Mutating a nanobody against phosphocarrier protein HPr

The target is the phosphocarrier protein HPr from Bacillota: MKSRTYTIQNSIGLHARPAALFVKQATEFDAKIKVLKDSKEADAKSIISIMALGAKKGTDIMITADGPDDEKAIDALIKLLDSFTD

Starting nanobody, numbered sequentially along the chain: QVQLVESGGGLVQAGGSLRLSCAASGNISGKYLVGWYRQTPGSQRELVATILFDPSGRAGNTNYVDSVKGRFTISGDNAKNTVYLQMSSLKPEDTAVYYCNLLKEGPKPYEVDDYWGQGTQVTVSS

Predicted starting complex, target first:
């Protein structure tokens, strides 16, 4: 099980197209992946759960991955989050 | 396929309260997110509040825009497929058409189906 914190940097956060891209990438990994915000938890493989977090610019999140590809999953998701530059 | 009907709007004095209702009907399955948005003429719709429902219909995470925190409460009644927005301490700047929105998971977990109601007018007089 691996985890990493991240501060959301894009203006609309994990909504609309960024949320869809994030969830699509998460589904490529076998690990169970969760995103935590303010004691709220979302399944990273469900776009509805991700959007329901309300994670916006400046929000601190923690990504957890539990499975054989946990490090790869976290590294890929962090790289994707860094690519959101609007 | 999913229909949303808002009700409960009207004219109210500043400092007053209203409760908006959003009744959902049709094929609703899986996780879904219900939200209230509002719009004034010449502006884009802005998010007000959201509430998450799990596949069993239980209410989960809620979120609010900063301008309504402490004054508005979103809640759901899964027995009636209805979501409420309790608005209190209303201000003239809350005057808008309020829309109910429902997002449900599409065929893939990264897709959404998006539904809107027709809106209900809220007018707050000074």
């Amino acid at each position: 099980m691996k985890s990493r914190t991240y501060t959301i940097q894009n203006s609309i956060g994990l909504h609309a197209r960024p949320a869809a891209l994030f969830v699509k990438q998460a589904t490529e990994f076998d690990a169970k992946i969760k995103v935590l915000k303010d004691s709220k938890e979302a399944d990273a493989k469900s776009i509805i759960s991700i959007m329901a977090l309300g994670a916006k610019k400046g929000t601190d999140i923690m990504i957890t991955a539990d499975g054989p590809d946990d490090e790869k999953a976290i590294d890929a998701l962090i790289k994707l989050l860094d690519s959101f530059t609007d | 396929q999913v229909q949303l009907v808002e009700s409960g709007g009207g004219l109210v004095q500043a400092g007053g309260s209203l409760r908006l209702s959003c009744a959902a009907s049709g094929n609703i399955s899986g996780k879904y997110l219900v939200g209230w948005y509002r719009q004034t003429p010449g502006s884009q719709r802005e998010l007000v509040a959201t509430i998450l429902f799990d596949p069993s219909g239980r209410a989960g995470n809620t979120n609010y825009v900063d301008s309504v925190k402490g004054r508005f409460t979103i809640s759901g009644d899964n027995a009636k497929n209805t979501v409420y927005l309790q608005m209190s301490s209303l201000k003239p700047e809350d005057t808008a058409v309020y829309y109910c929105n429902l997002l449900k998971e599409g065929p893939k977990p990264y897709e959404v189906d998006d539904y809107w109601g027709q809106g209900t007018q809220v007018t707050v007089s000074s």

All structures here are computed models, and the binding outcomes are predictions drawn from them, not measurements.

1. The first round makes Leu33Glu, Leu52Tyr and Glu111Ala in the nanobody. Leu33 rests on HPr Met51 and Ala52, Leu52 on HPr Ile48 and Ala52, and Glu111 grazes HPr Ile47. The variant's predicted affinity falls sharply. No reliable pose emerges, but a carboxylate at 33 would plausibly be costly against such nonpolar neighbors.

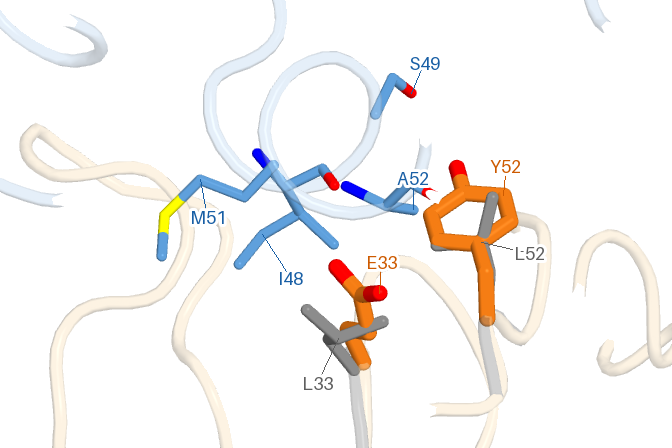
Leu33Glu and Leu52Tyr overlaid on the earlier pose, with old side chains gray, new ones orange, and HPr Ile48, Met51 and Ala52 blue. Here and below, any dashes link polar atoms that lie close in one sampled model; the text follows the consensus of the predictions, so the two can differ.

2. Lys31Met, Leu52Ala and Glu105Leu replace three residues lying against HPr Ile48; Lys31 also hydrogen-bonds to HPr Ser49, and Glu105 to HPr Ser46. Modeling places the variant far below the running best, still the starting design. Its pose is uncertain, though losing both polar groups along with some packing may be too much.

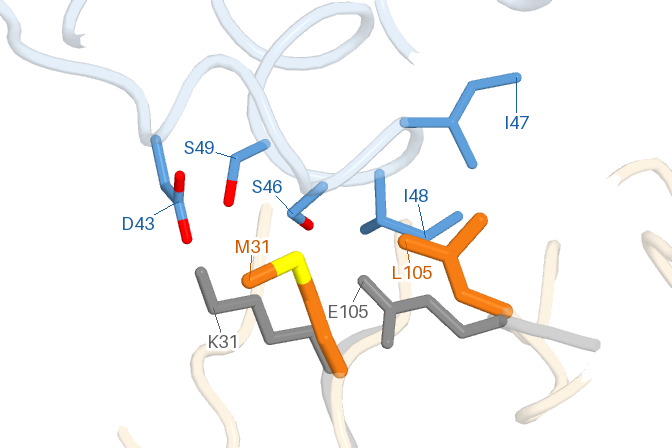
Lys31Met and Glu105Leu overlaid on the earlier pose, near HPr Ser46, Ile48 and Ser49.

3. Next come Lys31Glu, Lys108Leu and Tyr110Trp. Lys31 meets HPr Ile48 and Ser49, Lys108 has no lasting partner, and Tyr110 covers HPr Ala20, Val23 and Lys24. The set appears favorable to predicted binding and is carried forward. Glu31 keeps the packing but loses the hydrogen bond, binder Glu105 eases off HPr Ile48, and Trp110 extends to HPr Thr27. The larger ring may cover this helix better, although its share is not isolated.

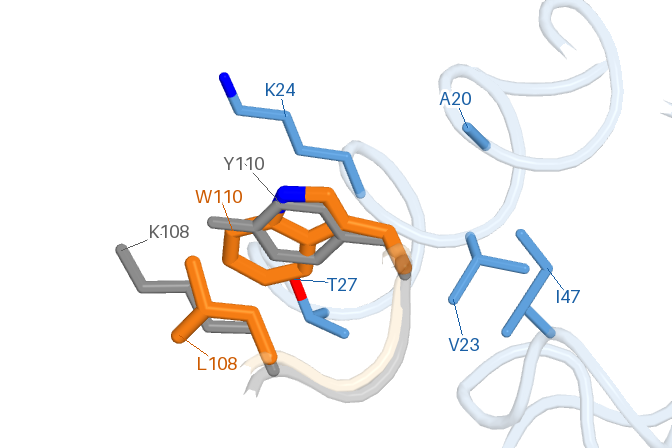
Tyr110Trp and Lys108Leu with HPr Ala20, Val23, Lys24 and Thr27.

4. Glu31Lys and Trp110Tyr revert the residues on HPr Ile48 and the Ala20–Thr27 helix, while Gly106Pro changes a glycine without steady contacts. Together they likely disfavor complex formation strongly, and the model finds no dependable pose. Since the starting design docks with Lys31 and Tyr110, I suspect the proline distorts CDR3.

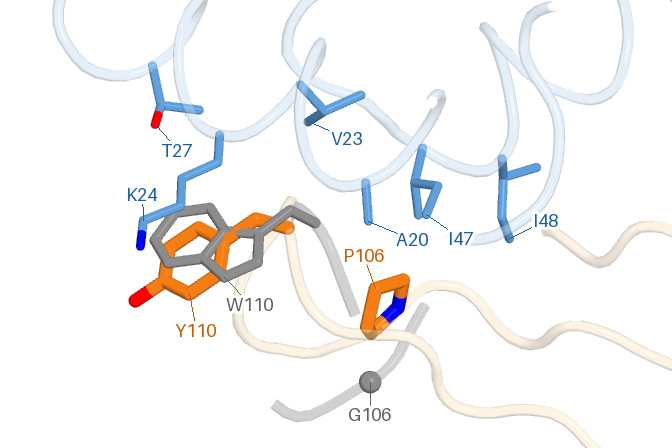
Trp110Tyr and Gly106Pro with HPr Val23, Thr27 and Ile48.

5. Tyr32Phe, Leu33Ile and Leu103Phe alter a tyrosine brushing HPr Ile48 and the two leucines against HPr Met51. Computed affinity drops steeply. The contacts survive, and Ile33 even adds HPr Ile48, so they do not explain the loss. Side-chain shape may matter here.

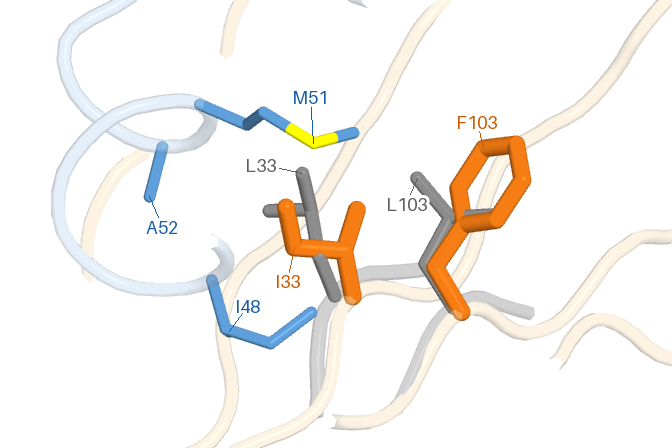
Leu33Ile and Leu103Phe with HPr Ile48, Met51 and Ala52.

6. This round combines Leu33Ala, Pro109Thr and Glu111Asp. Leu33 sits on HPr Met51 and Ala52, and Pro109 shares a backbone hydrogen bond with HPr Ile47, which Glu111 skims. The prediction puts the variant far below the running best, with no trustworthy pose. Alanine may leave a gap, and losing proline may loosen the loop.

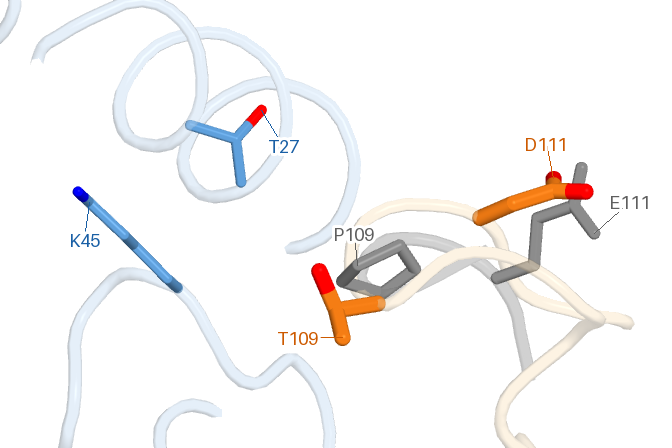
Pro109Thr and Glu111Asp with HPr Thr27 and Lys45.

7. Lys104Tyr, Trp110Phe and Glu111Asn change the tryptophan on the HPr helix and two residues at the fringe of HPr Ile48 and Ile47. In the running best, they seem highly unfavorable to predicted binding. The nanobody cannot be placed with confidence; reduced helix coverage by the smaller ring is one possible cause.

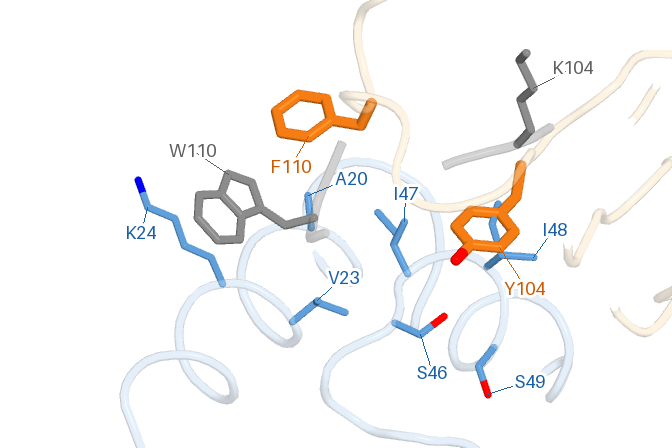
Trp110Phe and Lys104Tyr overlaid on the earlier pose, near HPr Val23, Lys24 and Ile48.

8. In CDR1, Glu31Gln, Tyr32Arg and Leu33Trp replace the stretch facing HPr Ile48, Met51 and Ala52. They are predicted to disfavor complex formation heavily. There is no settled pose to read, but tryptophan may be too bulky for the space that leucine fills.

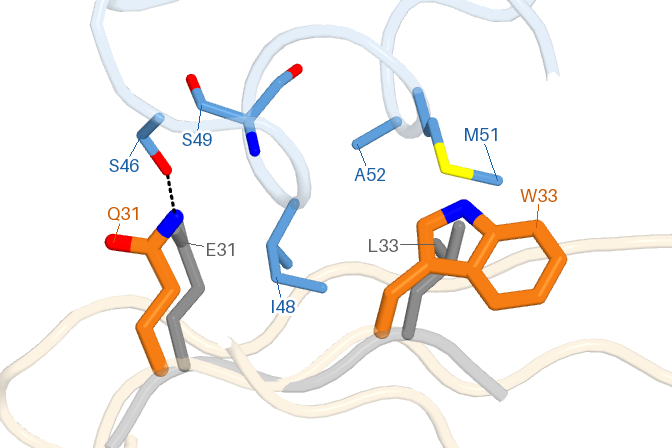
Leu33Trp and Glu31Gln with HPr Ile48, Met51 and Ala52.

9. In CDR3, Glu105Ser, Asp113Tyr and Asp114Glu change a glutamate now only grazing HPr Ile48 and two aspartates without steady partners. Predicted affinity increases, and all three mutations are kept. Ser105 remains marginal and the others gain no contact, so the reason is unclear; the loop may benefit from carrying less negative charge.

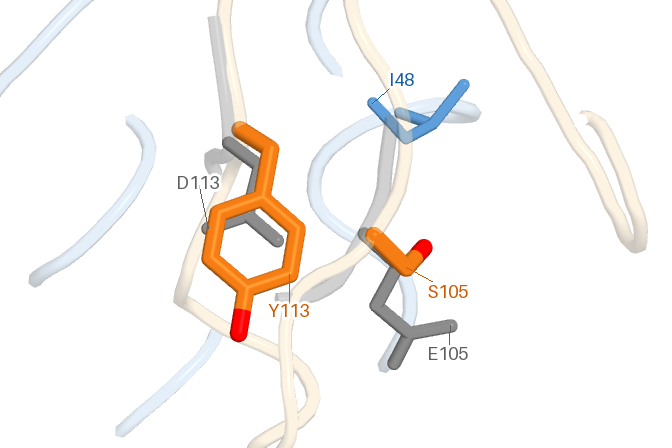
Glu105Ser and Asp113Tyr with HPr Ile48.

10. Leu52Ala, Arg58Asn and Lys104Leu follow. Binder Leu52 leans on HPr Ala52, Arg58 has no regular partner, and Lys104 skims HPr Ile48. Modeling ranks the variant above the running best, which it replaces. The new alanine hardly reaches the target, but binder Leu33 gains HPr Ile48 and binder Asn61 gains HPr Ala52, while Glu31 loses a contact with HPr Ser49. A smaller residue at 52 may let its neighbors settle closer, though it does not rescue the combination in round 2.

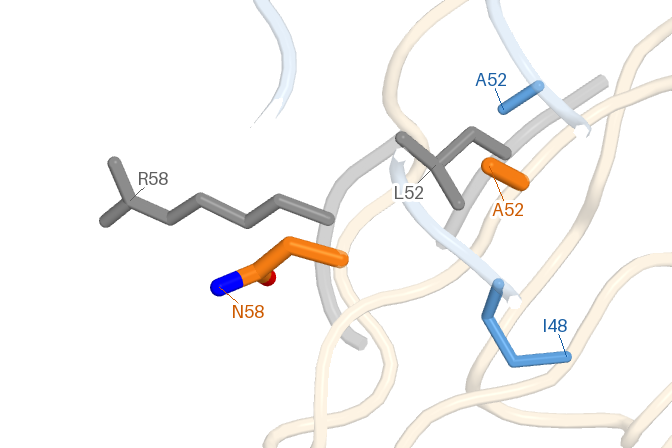
Leu52Ala and Arg58Asn with HPr Ile48 and Ala52.

11. Leu104His, Trp110Leu and Val112Lys replace, respectively, a light touch on HPr Ile48, the ring over the Ala20–Thr27 helix and a valine against HPr Ile47. They appear very unfavorable to modeled binding and leave the pose unresolved. Both removing the ring and setting a charge beside isoleucine could contribute.

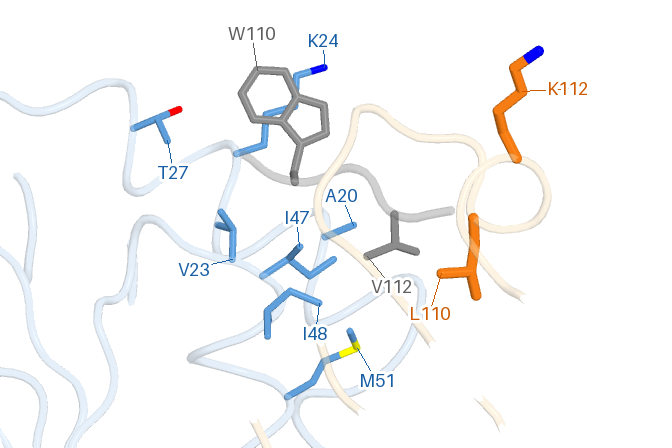
Trp110Leu and Val112Lys overlaid on the earlier pose, near HPr Val23, Thr27 and Ile47.

12. Leu103Ile, Ser105Thr and Glu111Gln alter the leucine on HPr Met51 and two residues glancing off HPr Ile48 and Ile47. They likely disfavor complex formation. Ile103 keeps HPr Met51 and adds HPr Ile48, while the other two stay peripheral. The contacts offer no explanation, though branching near the backbone may fit poorly at 103.

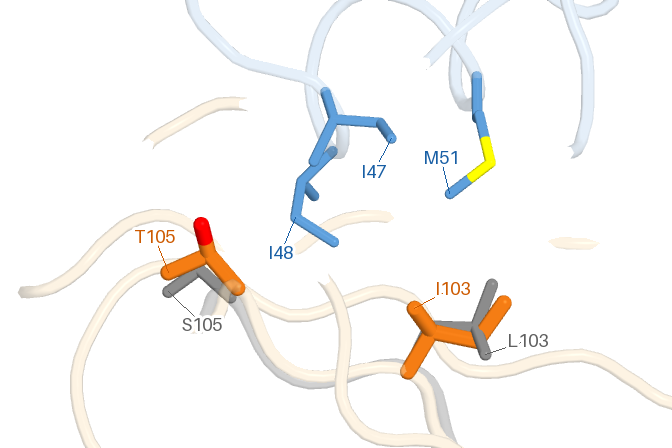
Leu103Ile and Ser105Thr with HPr Ile47, Ile48 and Met51.

13. Tyr32Ala, Leu33Gly and Pro109Leu come next. Tyr32 brushes HPr Ile48, Leu33 spans HPr Ile48, Met51 and Ala52, and Pro109 meets HPr Thr27 and the Ile47 backbone. The variant is computed to lie far below the running best. Gly33 gives up nearly all its packing, Leu109 lacks the backbone bond, and framework contacts rearrange. The emptied space at 33 is a likely cause.

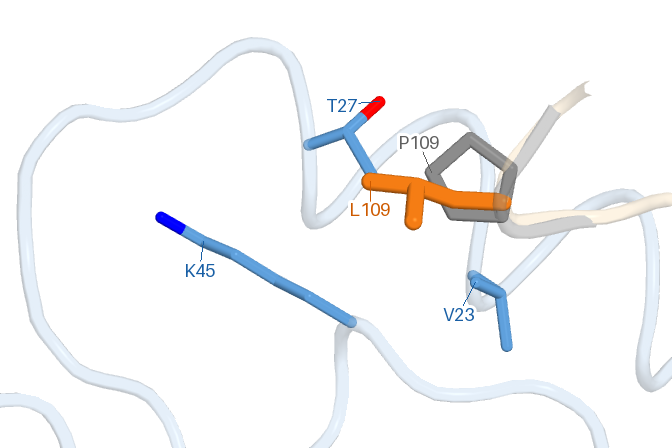
Pro109Leu with HPr Val23, Thr27 and Lys45.

14. Leu103Tyr, Pro109Tyr and Glu111Arg enlarge the leucine on HPr Met51, the proline bonded to HPr Ile47 and a glutamate just touching that isoleucine. The combination seems strongly unfavorable to predicted binding. Tyr103 adds HPr His15, but Tyr109 loses both the backbone bond and the packing against HPr Thr27, suggesting a displaced loop.

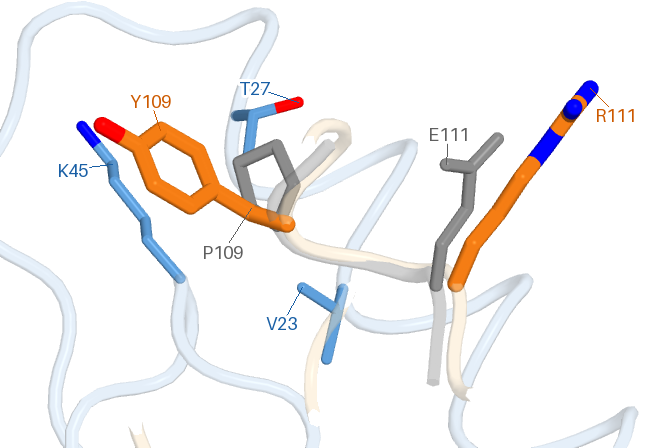
Pro109Tyr and Glu111Arg with HPr Val23, Thr27 and Lys45.

15. Ser105Glu, Trp110Tyr and Tyr113Asp restore three starting residues. Ser105 grazes HPr Ile48, Trp110 lies along the Ala20–Thr27 helix, and Tyr113 has no stable contact. The reversions are expected to disfavor complex formation. Tyr110 falls short of HPr Thr27, which supports a role for the larger ring, although the added negative charges may also count.

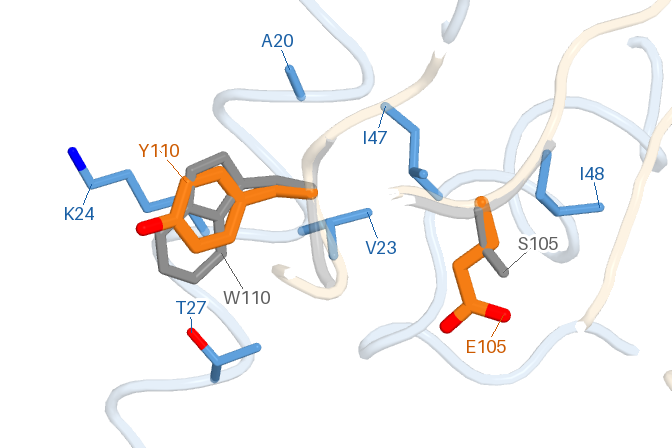
Trp110Tyr and Ser105Glu with HPr Val23, Thr27 and Ile48.

16. Glu31Asp, Leu104Tyr and Ser105Lys all border HPr Ile48. Glu31 presses against it and hydrogen-bonds to HPr Ser46, while the others scarcely reach it. Predicted affinity decreases. Asp31 keeps the packing but not the hydrogen bond, perhaps because it is one carbon shorter; Tyr104 and Lys105 remain marginal.

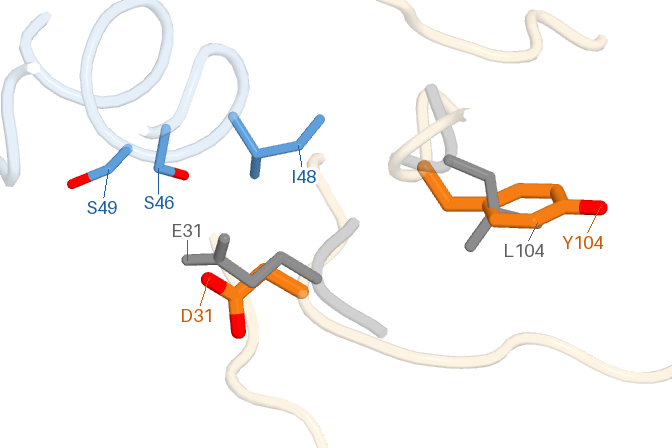
Glu31Asp and Leu104Tyr with HPr Ser46, Ile48 and Ser49.

17. Glu31Lys, Phe53Tyr and Ser105Glu change the same glutamate and serine, plus a phenylalanine without steady contacts. Modeling places the variant about level with the running best, which stays. Lys31 lies on HPr Ile48 without bonding to HPr Ser46, and the others gain nothing. That bond therefore looks dispensable here, and may not by itself explain round 16.

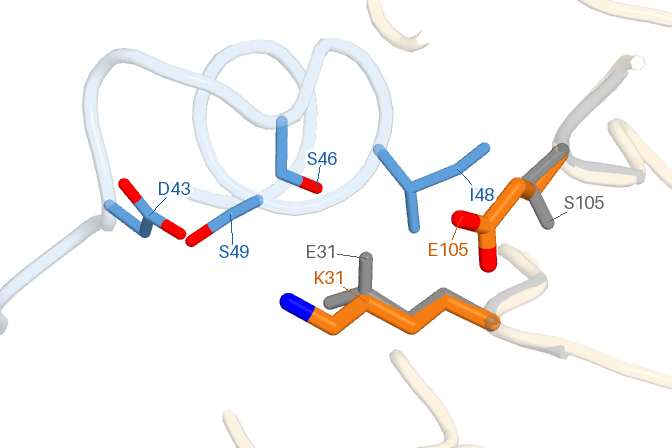
Glu31Lys and Ser105Glu with HPr Asp43, Ser46 and Ile48.

18. Tyr32Ile, Pro109Leu and Val112His replace the tyrosine skimming HPr Ile48, the proline at HPr Thr27 and Ile47, and the valine on HPr Ile47. They seem inconsequential for predicted binding and are not adopted. Leu109 keeps the backbone bond and adds HPr Lys45, His112 adds HPr Met51, and binder Leu33 loses HPr Ile48. Leucine can thus be tolerated at 109, pointing to the CDR1 mutations in round 13.

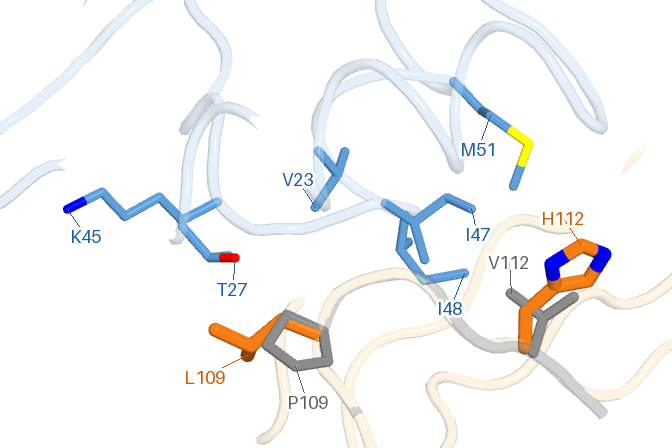
Pro109Leu and Val112His with HPr Thr27, Lys45, Ile47 and Met51.

19. Leu33Ile, Ala52Tyr and Leu103Val alter the two leucines sharing HPr Met51 and the binder alanine just reaching HPr Ala52. The set appears unfavorable to computed binding. Ile33 keeps its partners, Val103 trades HPr Met51 for Ile48, and Tyr52 covers HPr Ile48 and Ala52 as binder Asn61 loses the latter. Poorer packing around the methionine, or crowding at 52, may be responsible.

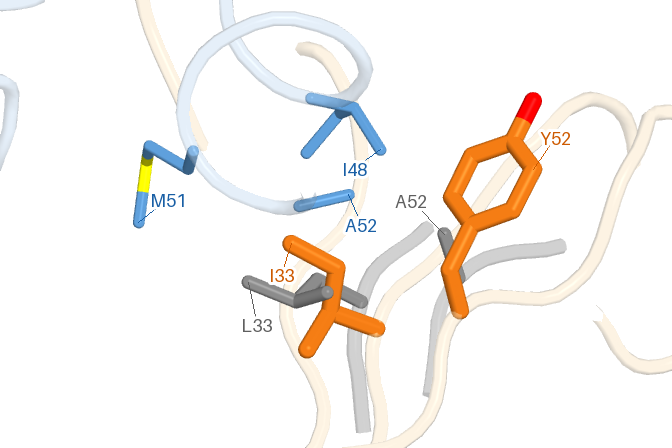
Leu33Ile and Ala52Tyr with HPr Ile48, Met51 and Ala52.

The best design overall comes from round 10 and is predicted to bind far better than the start. It carries Lys31Glu, Leu52Ala, Arg58Asn, Lys104Leu, Glu105Ser, Lys108Leu, Tyr110Trp, Asp113Tyr and Asp114Glu, and its interface is modeled with confidence.

Final sequence: QVQLVESGGGLVQAGGSLRLSCAASGNISGEYLVGWYRQTPGSQRELVATIAFDPSGNAGNTNYVDSVKGRFTISGDNAKNTVYLQMSSLKPEDTAVYYCNLLLSGPLPWEVYEYWGQGTQVTVSS

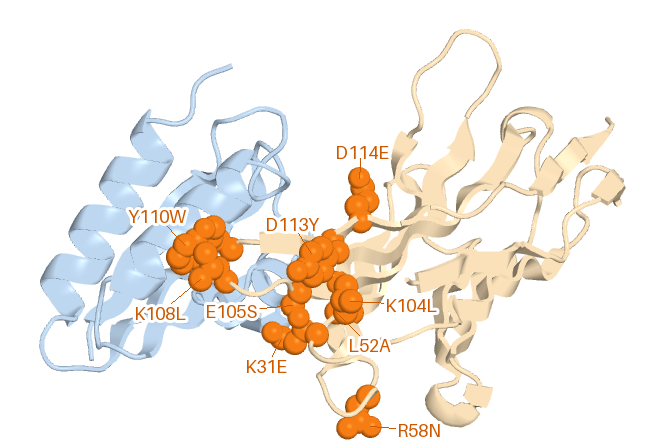
The final complex, with HPr pale blue, the nanobody pale orange and side chains that differ from the start as orange spheres.

The predictions favor a close nonpolar fit around HPr Ile47, Ile48, Met51 and Ala52, supplied by binder Leu33, Leu103 and Val112, perhaps helped by a small residue at binder position 52. Every variant that changes either leucine fares worse, though always alongside other mutations. On the HPr Ala20–Thr27 helix, the models prefer a broad ring, binder Trp110, with residue 109 holding its backbone bond to HPr Ile47, as proline does and leucine sometimes can.

The rim is more polar. Binder Glu31 lies on HPr Ile48 and bonds to HPr Ser46, although lysine can also serve there. Framework Asn61, Thr62 and Asn63 hydrogen-bond around HPr Lys37, Lys40 and Glu41, and binder Asp66 forms a salt bridge with HPr Lys56; none of these four is tested by mutation. The predictions argue against combinations that put charge, bulk or a cavity at binder position 33, shrink the ring at 110, or place lysine at 112 or proline at 106.